Student: The target is the minor capsid protein from Bacillota: MIKPIPKRLLPHNCTYKEYLGNTGEGDEWGADTPLKFVKVEEKTQLKVTSNGREIVGNARLFYDLTNSSGLSDKPVQNSKIIFKDREYRVVDTDVLCGEEDNPHHYEVMLK

The starting antibody Fv, numbered sequentially along each chain, is: VH: DVQLQESGPGLVKPSQSLSLTCSVTGYSYQHLIRYNWIRQFPGNKLEWMGYISNDGSIAYNPSLKNRVSITRDTSKNQFFLKLNSVTAEDTARYYCTREHYYIAYWGQGTLVTVSA VL: DIVMTQSQKFMSTSVGDRVSITCKASQNVDEYVAWYQQKPGQSPKLLIYSASDRYTGVPDRFTGSGSGTDFTLTINNMKSEDLADYFCQQGYSVVLTFGAGTKLELK

Co-folded model of the target and the binder:
């Protein structure tokens, strides 16, 4: 039996803003949706831009369908995740299944 | 499979710092992992000291009153414990462990004696 | 801190007996309790996690039960190699805490 990700491994909170699409007036995002009991694993990179050196990164967000809260469905591509003082965009979401193909948790790739 | 090995000086004088290394070998999954330092006193009491996770985040037991720091060198697959201002009450066997949902992998432990 | 209390420091037992070791948490820890066996000169070995799940390779005579605050490790058909110290541990909070241990001895 595959156990839920223990809450001890899910110490983070963040904000999700769902991508609503482009309505001809540009891209739109939904209201702030708090996510609780998640784990954001960040990978920091140094990037040289026209504004000098900036710290940027990719991340992977673990959302357990039993122990995390806030999402009603799988995160939508191009949605926003705000974690601490950083803003990420959802690149893709893997749905990891437990027994009998029942969803167990999401792994959300962020840029 | 995963193996952990503690190393460092076995004798430390009071008021000095205790420094230990945990060397990790073997194949391991690299997400949702915590590496803990746990010590066992004479009389068998176990005390969790803190962790460093696979992404570098840390947490410490408040009972250690900021005397503890845990760091890592990912290029060497090593984790480090530093405990400042030691007294005889810090004499214990020190373990490093790997946690994923549960703590199944323990090093052999290294005895550290604090004595003048 | 969540206090894990093992009320029996020592337990006398005989080969073949059914032995129950108890552990009480000072607050709700759901099912996040592990049990460890430790023999002299060895590191703790995981027996049970999530209150009732046996770790790989642990004999089925070891069973765990409980949730919330009251937890029990049961050894059915006690064998001489089971003489050891036994510790419970909660993994509910960031700060992990252990019981003081229960030592099984022969009568």
């Amino acid at each position: 039996m595959i156990k839920p990700i223990p809450k001890r491994l899910l110490p983070h909170n963040c904000t999700y803003k769902e991508y609503l699409g482009n309505t001809g007036e540009g891209d739109e995002w939904g209201a702030d949706t708090p996510l609780k009991f998640v784990k954001v694993e960040e990978k920091t990179q140094l990037k040289v831009t026209s504004n000098g050196r900036e710290i940027v990164g990719n991340a992977r967000l673990f959302y357990d369908l039993t122990n995390s809260s806030g999402l009603s469905d799988k995160p939508v591509q191009n949605s926003k995740i705000i974690f601490k003082d950083r803003e990420y965009r959802v690149v893709d979401t893997d749905v990891l299944c437990g027994e009998e193909d029942n969803p167990h948790h999401y792994e959300v790739m962020l840029k | 499979d995963v193996q952990l090995q503690e190393s460092g000086p076995g004798l430390v004088k009071p008021s000095q710092s205790l420094s230990l290394t945990c060397s990790v070998t073997g194949y391991s999954y690299q997400h949702l992992i915590r590496y803990n330092w746990i010590r066992q006193f004479p009389g068998n009491k176990l005390e969790w000291m803190g962790y460093i996770s696979n992404d570098g985040s840390i947490a410490y037991n408040p009972s250690l009153k900021n005397r503890v720091s845990i760091t890592r060198d990912t290029s060497k697959n090593q984790f480090f414990l530093k405990l400042n201002s030691v007294t005889a009450e810090d004499t214990a066997r020190y373990y490093c462990t790997r946690e994923h949902y549960y703590i199944a992998y323990w090093g052999q432990g290294t005895l550290v004696t604090v004595s003048a | 801190d969540i206090v894990m209390t093992q009320s029996q420091k020592f337990m006398s037992t005989s080969v073949g007996d059914r032995v129950s070791i108890t552990c009480k948490a000072s607050q709700n820890v759901d099912e996040y309790v592990a049990w460890y066996q430790q023999k002299p000169g060895q590191s703790p070995k995981l027996l049970i996690y999530s209150a009732s799940d046996r770790y790989t390779g642990v004999p089925d005579r070891f069973t765990g039960s409980g949730s919330g605050t009251d937890f029990t490790l049961t050894i059915n058909n006690m064998k001489s190699e089971d003489l050891a110290d036994y510790f419970c541990q909660q993994g509910y909070s960031v700060v992990l805490t252990f019981g003081a241990g229960t030592k099984l001895e022969l009568k």

Tutor: All structures and binding effects here are computed estimates that experiments would have to confirm.

Student: Which better describes the L:Y32D+L:D53Y+L:S93A variant: a stronger or a weaker predicted binder than the start?

Tutor: A weaker one, with no reliable pose. In the start, L:Y32 rests against target P6 and hydrogen-bonds to N67, L:D53 forms a salt bridge with K3, and the L:S93 backbone bonds to R8. Removing both a ring and a charge pair is plausibly costly, though the changes can't be separated.

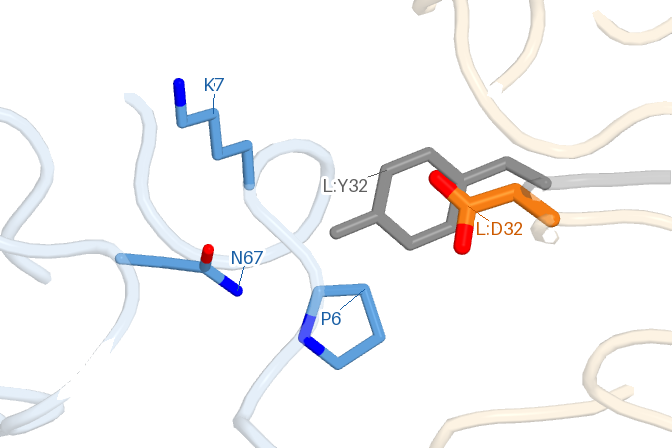
L:Y32D near target P6, K7 and N67, with the old side chain gray, the new one orange and target residues blue. These views use one predicted model apiece and draw its polar contacts as dashes; a bond that most other predictions lack is treated as absent in the text.

Student: Is H:Y29D+H:Y51N+L:G91E expected to increase affinity?

Tutor: No, a decrease is expected. H:Y29 only grazes target F62 and E107, while H:Y51 and L:G91 brush R8. The variant has no dependable pose, and such light contacts don't explain the loss.

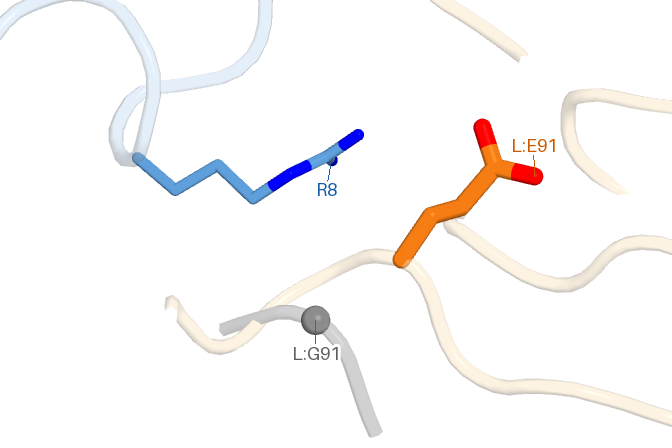
L:G91E beside target R8.

Student: Is H:L32Q+L:Y32F+L:S50P a predicted improvement or a regression?

Tutor: A large regression, and its placement is uncertain. H:L32, in CDR-H1, nestles against target I5, K39 and F62, a largely greasy patch that may suit glutamine poorly. L:Y32F removes a hydroxyl from the residue bonding to N67, and proline could distort CDR-L2 near K3.

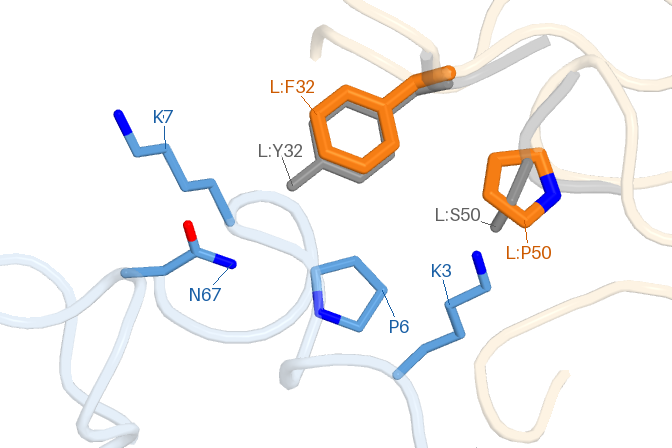
L:Y32F and L:S50P, overlaid on the earlier pose, with target K3, P6, K7 and N67.

Student: Is H:Y51N+H:Y101F+L:S93N an upgrade in the predictions?

Tutor: No, a steep downgrade, without a trustworthy pose. H:Y101, in CDR-H3, lies against target K3, I5 and P6, and the other two positions sit by R8. H:Y51N has now appeared in two losing variants, but never alone.

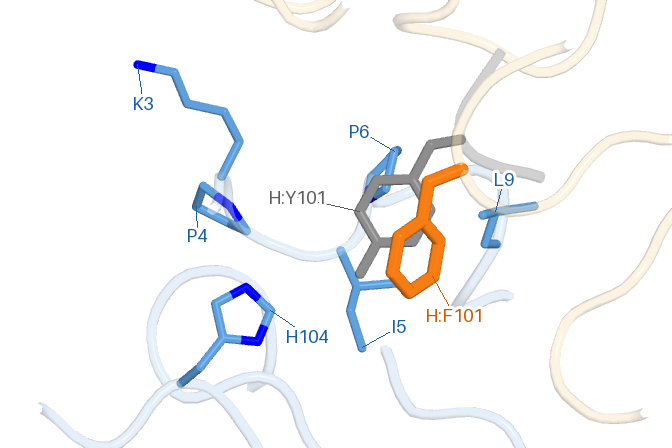
H:Y101F among target K3, I5, P6 and L9.

Student: Is the H:S57D variant a stronger predicted binder?

Tutor: Yes, stronger. The CDR-H2 serine hydrogen-bonds to target K39; aspartate turns that into a salt bridge and adds a hydrogen bond to target H12. Matching the lysine's charge probably outweighs a new close approach between two acids, H:D55 and target E41. This variant becomes the incumbent.

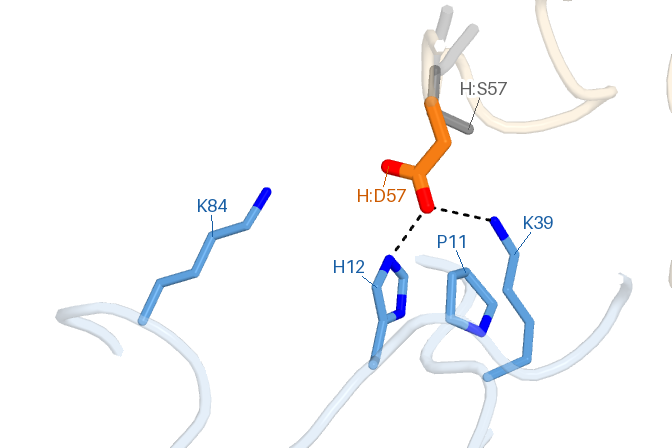
H:S57D with target P11, H12, K39 and K84.

Student: Which describes H:R34Y+L:D30E+L:G91R: stronger or weaker predicted binding than the incumbent?

Tutor: Much stronger. H:R34 bonds to the backbone of target R8 but crowds that residue's positive charge. Tyrosine removes the like-charge pairing, keeps the packing against L9, and hydrogen-bonds to K39 and the L9 backbone. L:D30 has no steady contact, whereas the longer glutamate reaches target K7 for a salt bridge. L:R91 only skims P6, R8 and L9.

Elsewhere, H:Y51 settles against R8, and H:N54 loses its bond to E41. Better charge matching is a likely reason for the gain, but the credit belongs to the set, and all three changes carry forward.

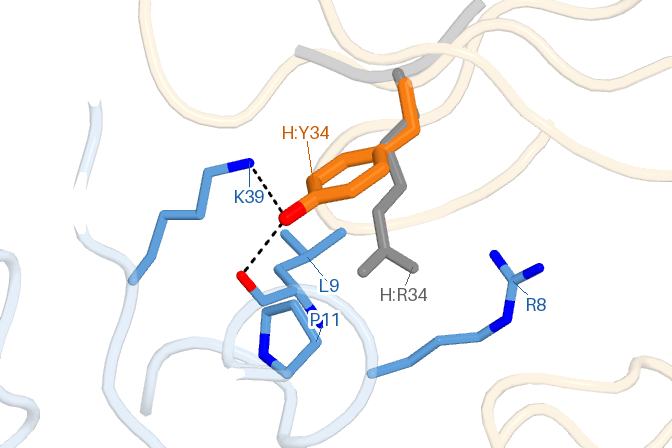
H:R34Y with target R8, L9, P11 and K39.

Student: Is L:Y32I expected to raise affinity?

Tutor: No, it is expected to lower it. This CDR-L1 tyrosine covers target P6 and K7 and hydrogen-bonds to N67. Isoleucine holds none of those contacts, and the neighboring bridge from L:E30 to K7 disappears too. Hydrophobicity alone seems insufficient here without the ring's reach and polar tip.

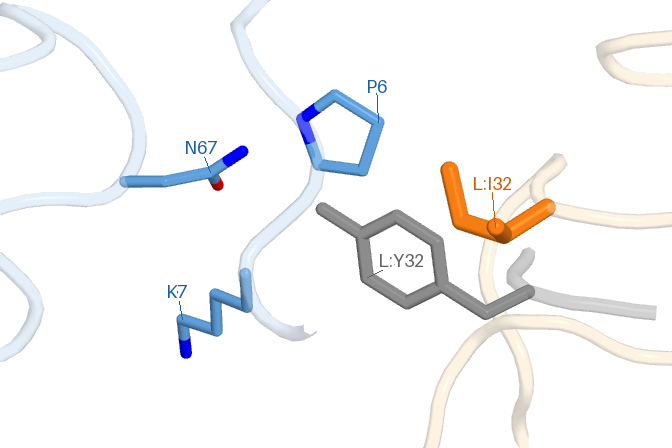
L:Y32I near target P6, K7 and N67.

Student: In predicted binding, is H:L32I+H:Y34F+H:N36Y an improvement or a regression?

Tutor: A major regression, with no convincing pose. H:L32I reshapes the side chain against target I5 and F62, H:Y34F removes a hydroxyl near K39 and L9, and H:N36Y puts a bulky ring where a small amide bonds to R8. Crowding is possible, but the culprit is unresolved.

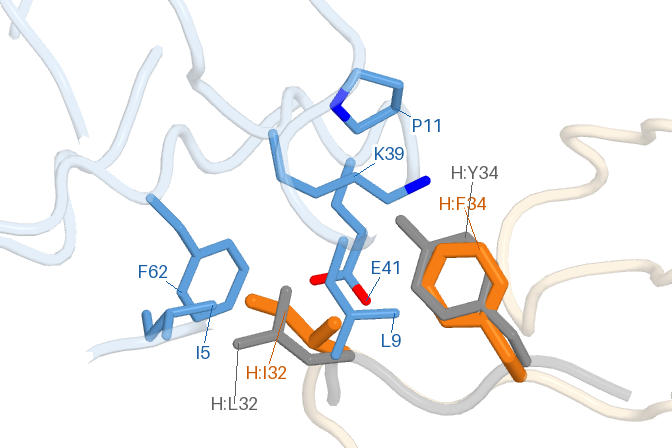
H:L32I and H:Y34F with target I5, L9, K39, E41 and F62.

Student: Is H:Y101F+L:R91M+L:Y92D a predicted upgrade?

Tutor: No, more of a sidegrade, so the incumbent stays. H:F101 keeps the tyrosine's packing along target K3 through P6 and adds L9, suggesting that the hydroxyl is dispensable here. L:M91 makes only glancing contact, like the arginine, and L:92 has no steady partner either way. H:Y34 trades its bonds to L9 and K39 for contact with R8, while H:N54 regains E41.

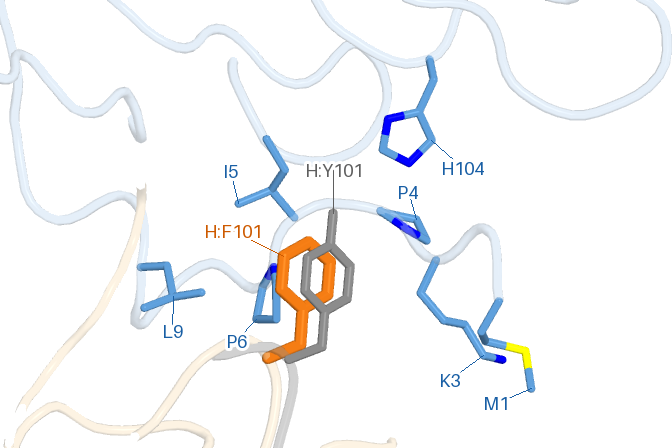
H:Y101F with target K3, P4, I5, P6 and L9.

Student: Is the H:D57N variant predicted to bind more strongly?

Tutor: No, more weakly. Asparagine is about the same size but neutral. It loses the salt bridge to target K39 and the bond to H12, and H:S53 also lets go of K39. With serine and asparagine both trailing aspartate, the negative charge appears to be what counts.

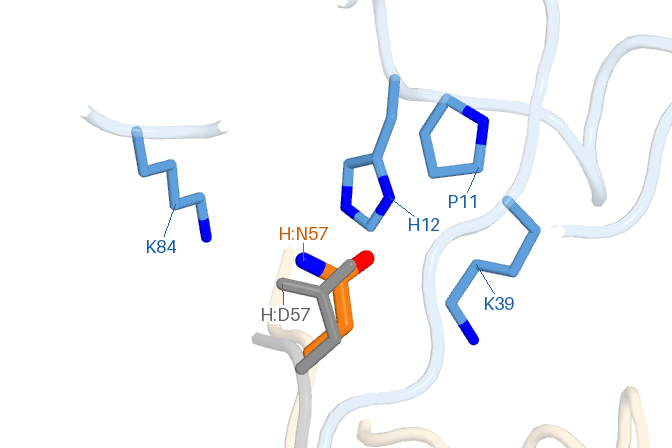
H:D57N with target P11, H12, K39 and K84.

Student: Which fits H:L32I+H:Y101G+L:D53E: a stronger or a weaker modelled binder?

Tutor: A far weaker one, whose pose can't be trusted. Glycine strips away the H:Y101 ring that lies along target K3 through P6, a plausible cost. L:D53E keeps the charge facing K3 but lengthens its reach, and H:L32I alters the shape against I5 and F62, so either could contribute.

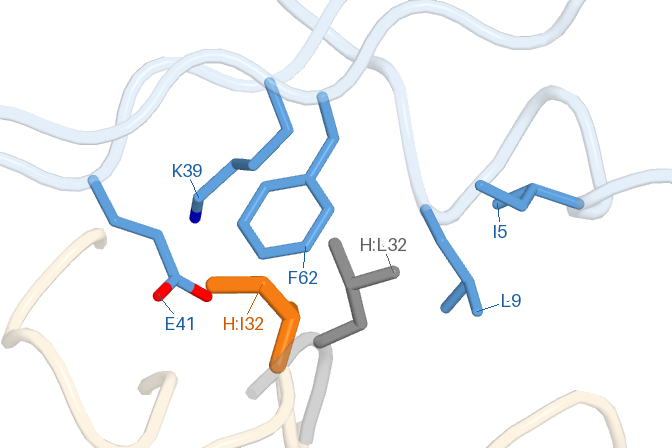
H:L32I, overlaid on the earlier pose, with target I5, L9, K39, E41 and F62.

Student: Is H:D55N+L:V94A+L:L96F expected to increase affinity?

Tutor: No, a large decrease is expected, and no clear pose emerges. H:D55 pairs with target K39 while sitting close to the like-charged E41, so neutralizing it could cut either way. In CDR-L3, the L:V94 backbone bonds to R8 and L:L96 presses against it. Changing both may disturb the arginine's seat.

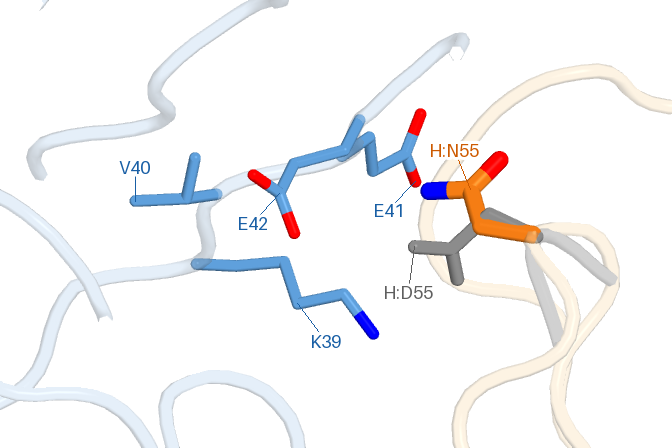
H:D55N, overlaid on the earlier pose, beside target K39, V40, E41 and E42.

Student: Is H:Y34L+H:D55N+H:A104M a predicted improvement or a regression?

Tutor: An improvement. H:L34 gives up the tyrosine's hydrogen bonds but stays against target L9. H:N55 replaces the salt bridge to K39 with a hydrogen bond and no longer sets a negative charge beside E41, to which H:N54 bonds again. H:M104, like the alanine, has no steady target contact, though in the same loop H:Y102 picks up K3 and H:Y101 trades K3 for target H104.

Relieving repulsion may help, but no change is isolated. The result does suggest that the CDR-L3 changes caused the previous loss. All three changes enter the incumbent.

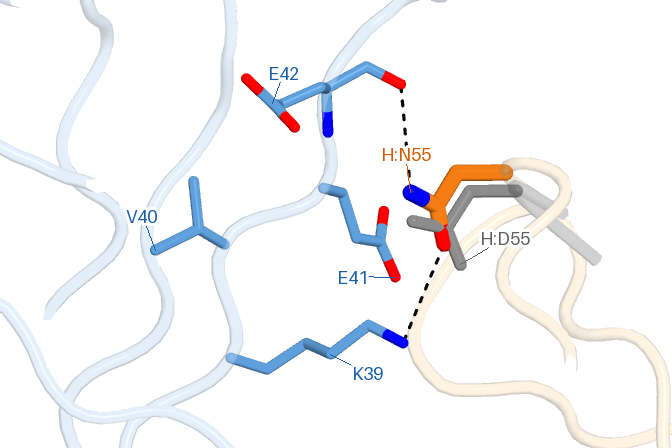
H:D55N beside target K39, V40, E41 and E42.

Student: Do the predictions make H:L32F+H:Y101L+L:Y49R an upgrade?

Tutor: No, a severe downgrade. H:F32 still fills the patch by target I5 and F62 and reaches L9, but loses the backbone bond to E41. H:L101 only brushes P6 and L9, where tyrosine covers I5, P6 and H104. The framework residue L:Y49 leans on K3; arginine loses that contact, perhaps repelled by the lysine.

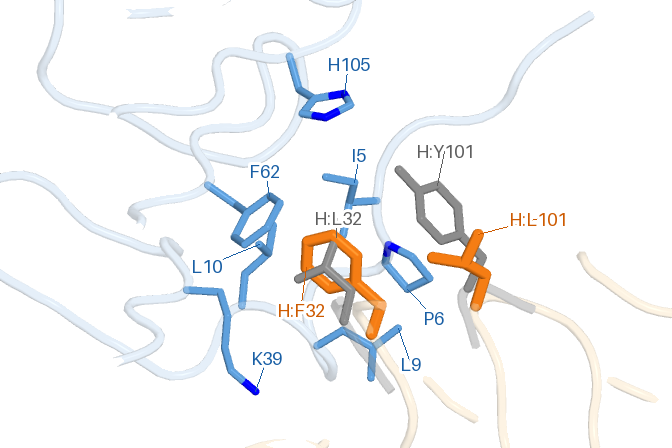
H:L32F and H:Y101L with target I5, P6, L9, K39 and F62.

Student: Is H:L34V+H:S53E+H:Y101I a stronger binder in the predictions?

Tutor: No, a much weaker one. H:V34 still meets target L9. H:E53 gains a salt bridge to K39, but H:D57 loses its own, so the acids may be competing, and H:N54 and H:N55 lose contacts with E41. H:I101 retains only P6, again suggesting that an aliphatic side chain can't replace the ring.

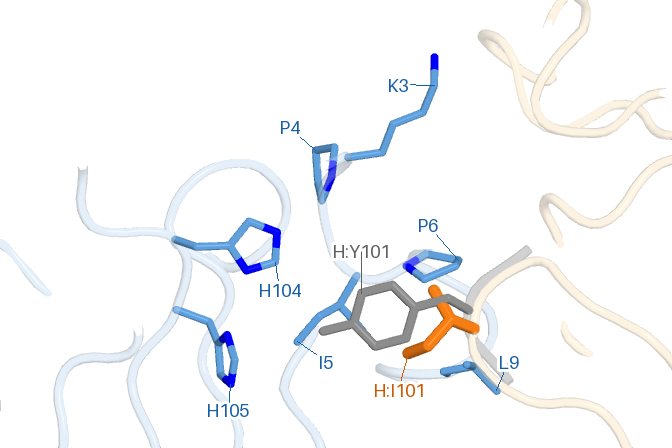
H:Y101I with target I5, P6, L9 and H104.

Student: Which describes H:L32I+H:Y51R+H:Y101W: stronger or weaker predicted binding?

Tutor: Far weaker. H:I32 trades target K39 for L9, and H:W101 keeps the tyrosine's contacts and adds L9, so lost packing explains little. H:R51 replaces a ring lying against R8 with a positive charge beside it, despite bonding to its backbone. That repulsion is a reasonable suspect, along with the loss of H:N54's bond to E41.

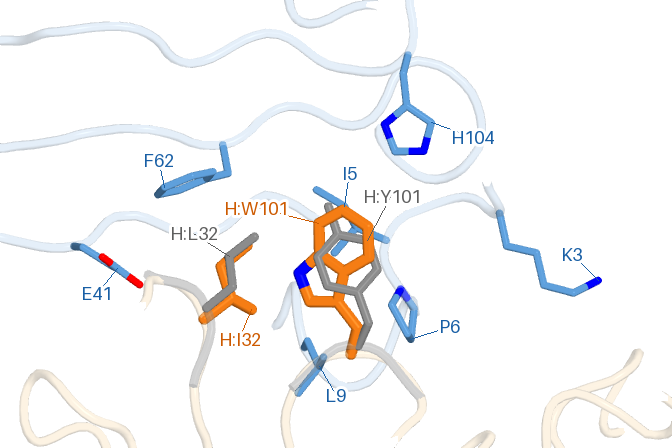
H:Y101W and H:L32I with target I5, P6, L9, F62 and H104.

Student: Is H:Y102F+L:Y32V+L:Y49N expected to increase affinity?

Tutor: No, a sharp drop is expected. H:F102 stays against target K3 and P6 but loses the tyrosine's bond to the P4 backbone. L:V32 gives up P6, K7 and N67, echoing the isoleucine result, and L:N49 no longer holds K3. Together they seem to loosen the grip on the target's N-terminal stretch.

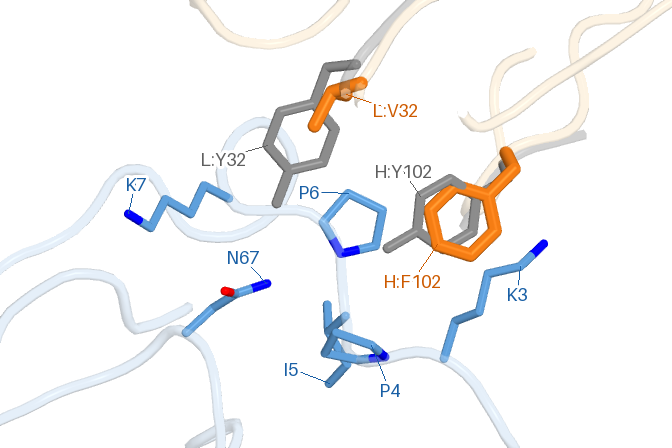
H:Y102F and L:Y32V with target K3, P4, P6, K7 and N67.

Student: Which design comes out best overall?

Tutor: The incumbent from trial 13, which differs from the start by H:R34L+H:D55N+H:S57D+H:A104M+L:D30E+L:G91R. It has a confidently modelled interface and is predicted to bind far better than the start.

Its sequence is: VH: DVQLQESGPGLVKPSQSLSLTCSVTGYSYQHLILYNWIRQFPGNKLEWMGYISNNGDIAYNPSLKNRVSITRDTSKNQFFLKLNSVTAEDTARYYCTREHYYIMYWGQGTLVTVSA VL: DIVMTQSQKFMSTSVGDRVSITCKASQNVEEYVAWYQQKPGQSPKLLIYSASDRYTGVPDRFTGSGSGTDFTLTINNMKSEDLADYFCQQRYSVVLTFGAGTKLELK

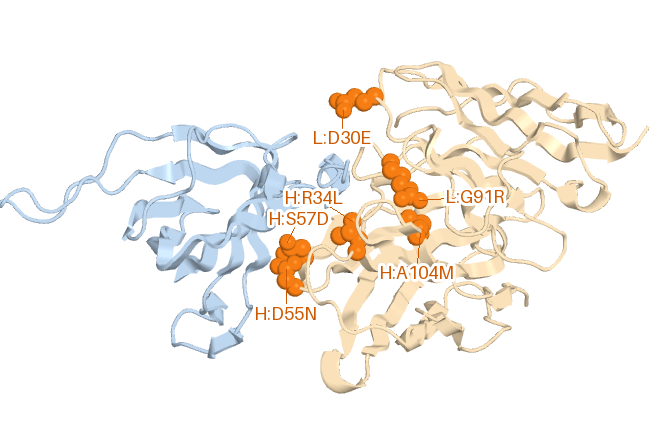
The whole final complex, with the target pale blue, the binder pale orange and side chains that differ from the start as orange spheres.

Student: What does this target want from a binder?

Tutor: The predictions favor aromatic rings along the target's K3 to K7 stretch: tyrosines at L:32, L:49 and H:102, and tyrosine or perhaps phenylalanine at H:101. They also favor well-placed acids for its lysines: L:D53 for K3, L:E30 for K7 and H:D57 for K39. Target R8 is held by H:E99, H:N36, H:Y51 and CDR-L3. Leucines at H:32 and H:34 suit the greasy surface of I5, L9 and F62, while H:H31 and H:N54 hydrogen-bond to E41, with neutral H:N55 alongside.

The predictions disfavor swapping those rings for smaller side chains, neutralizing H:D57, placing arginine at H:34 or H:51 near R8, and crowding acids around K39 and E41. The evidence is firmest for H:D57 and L:Y32, each changed alone; the rest is inferred from contacts and combined changes.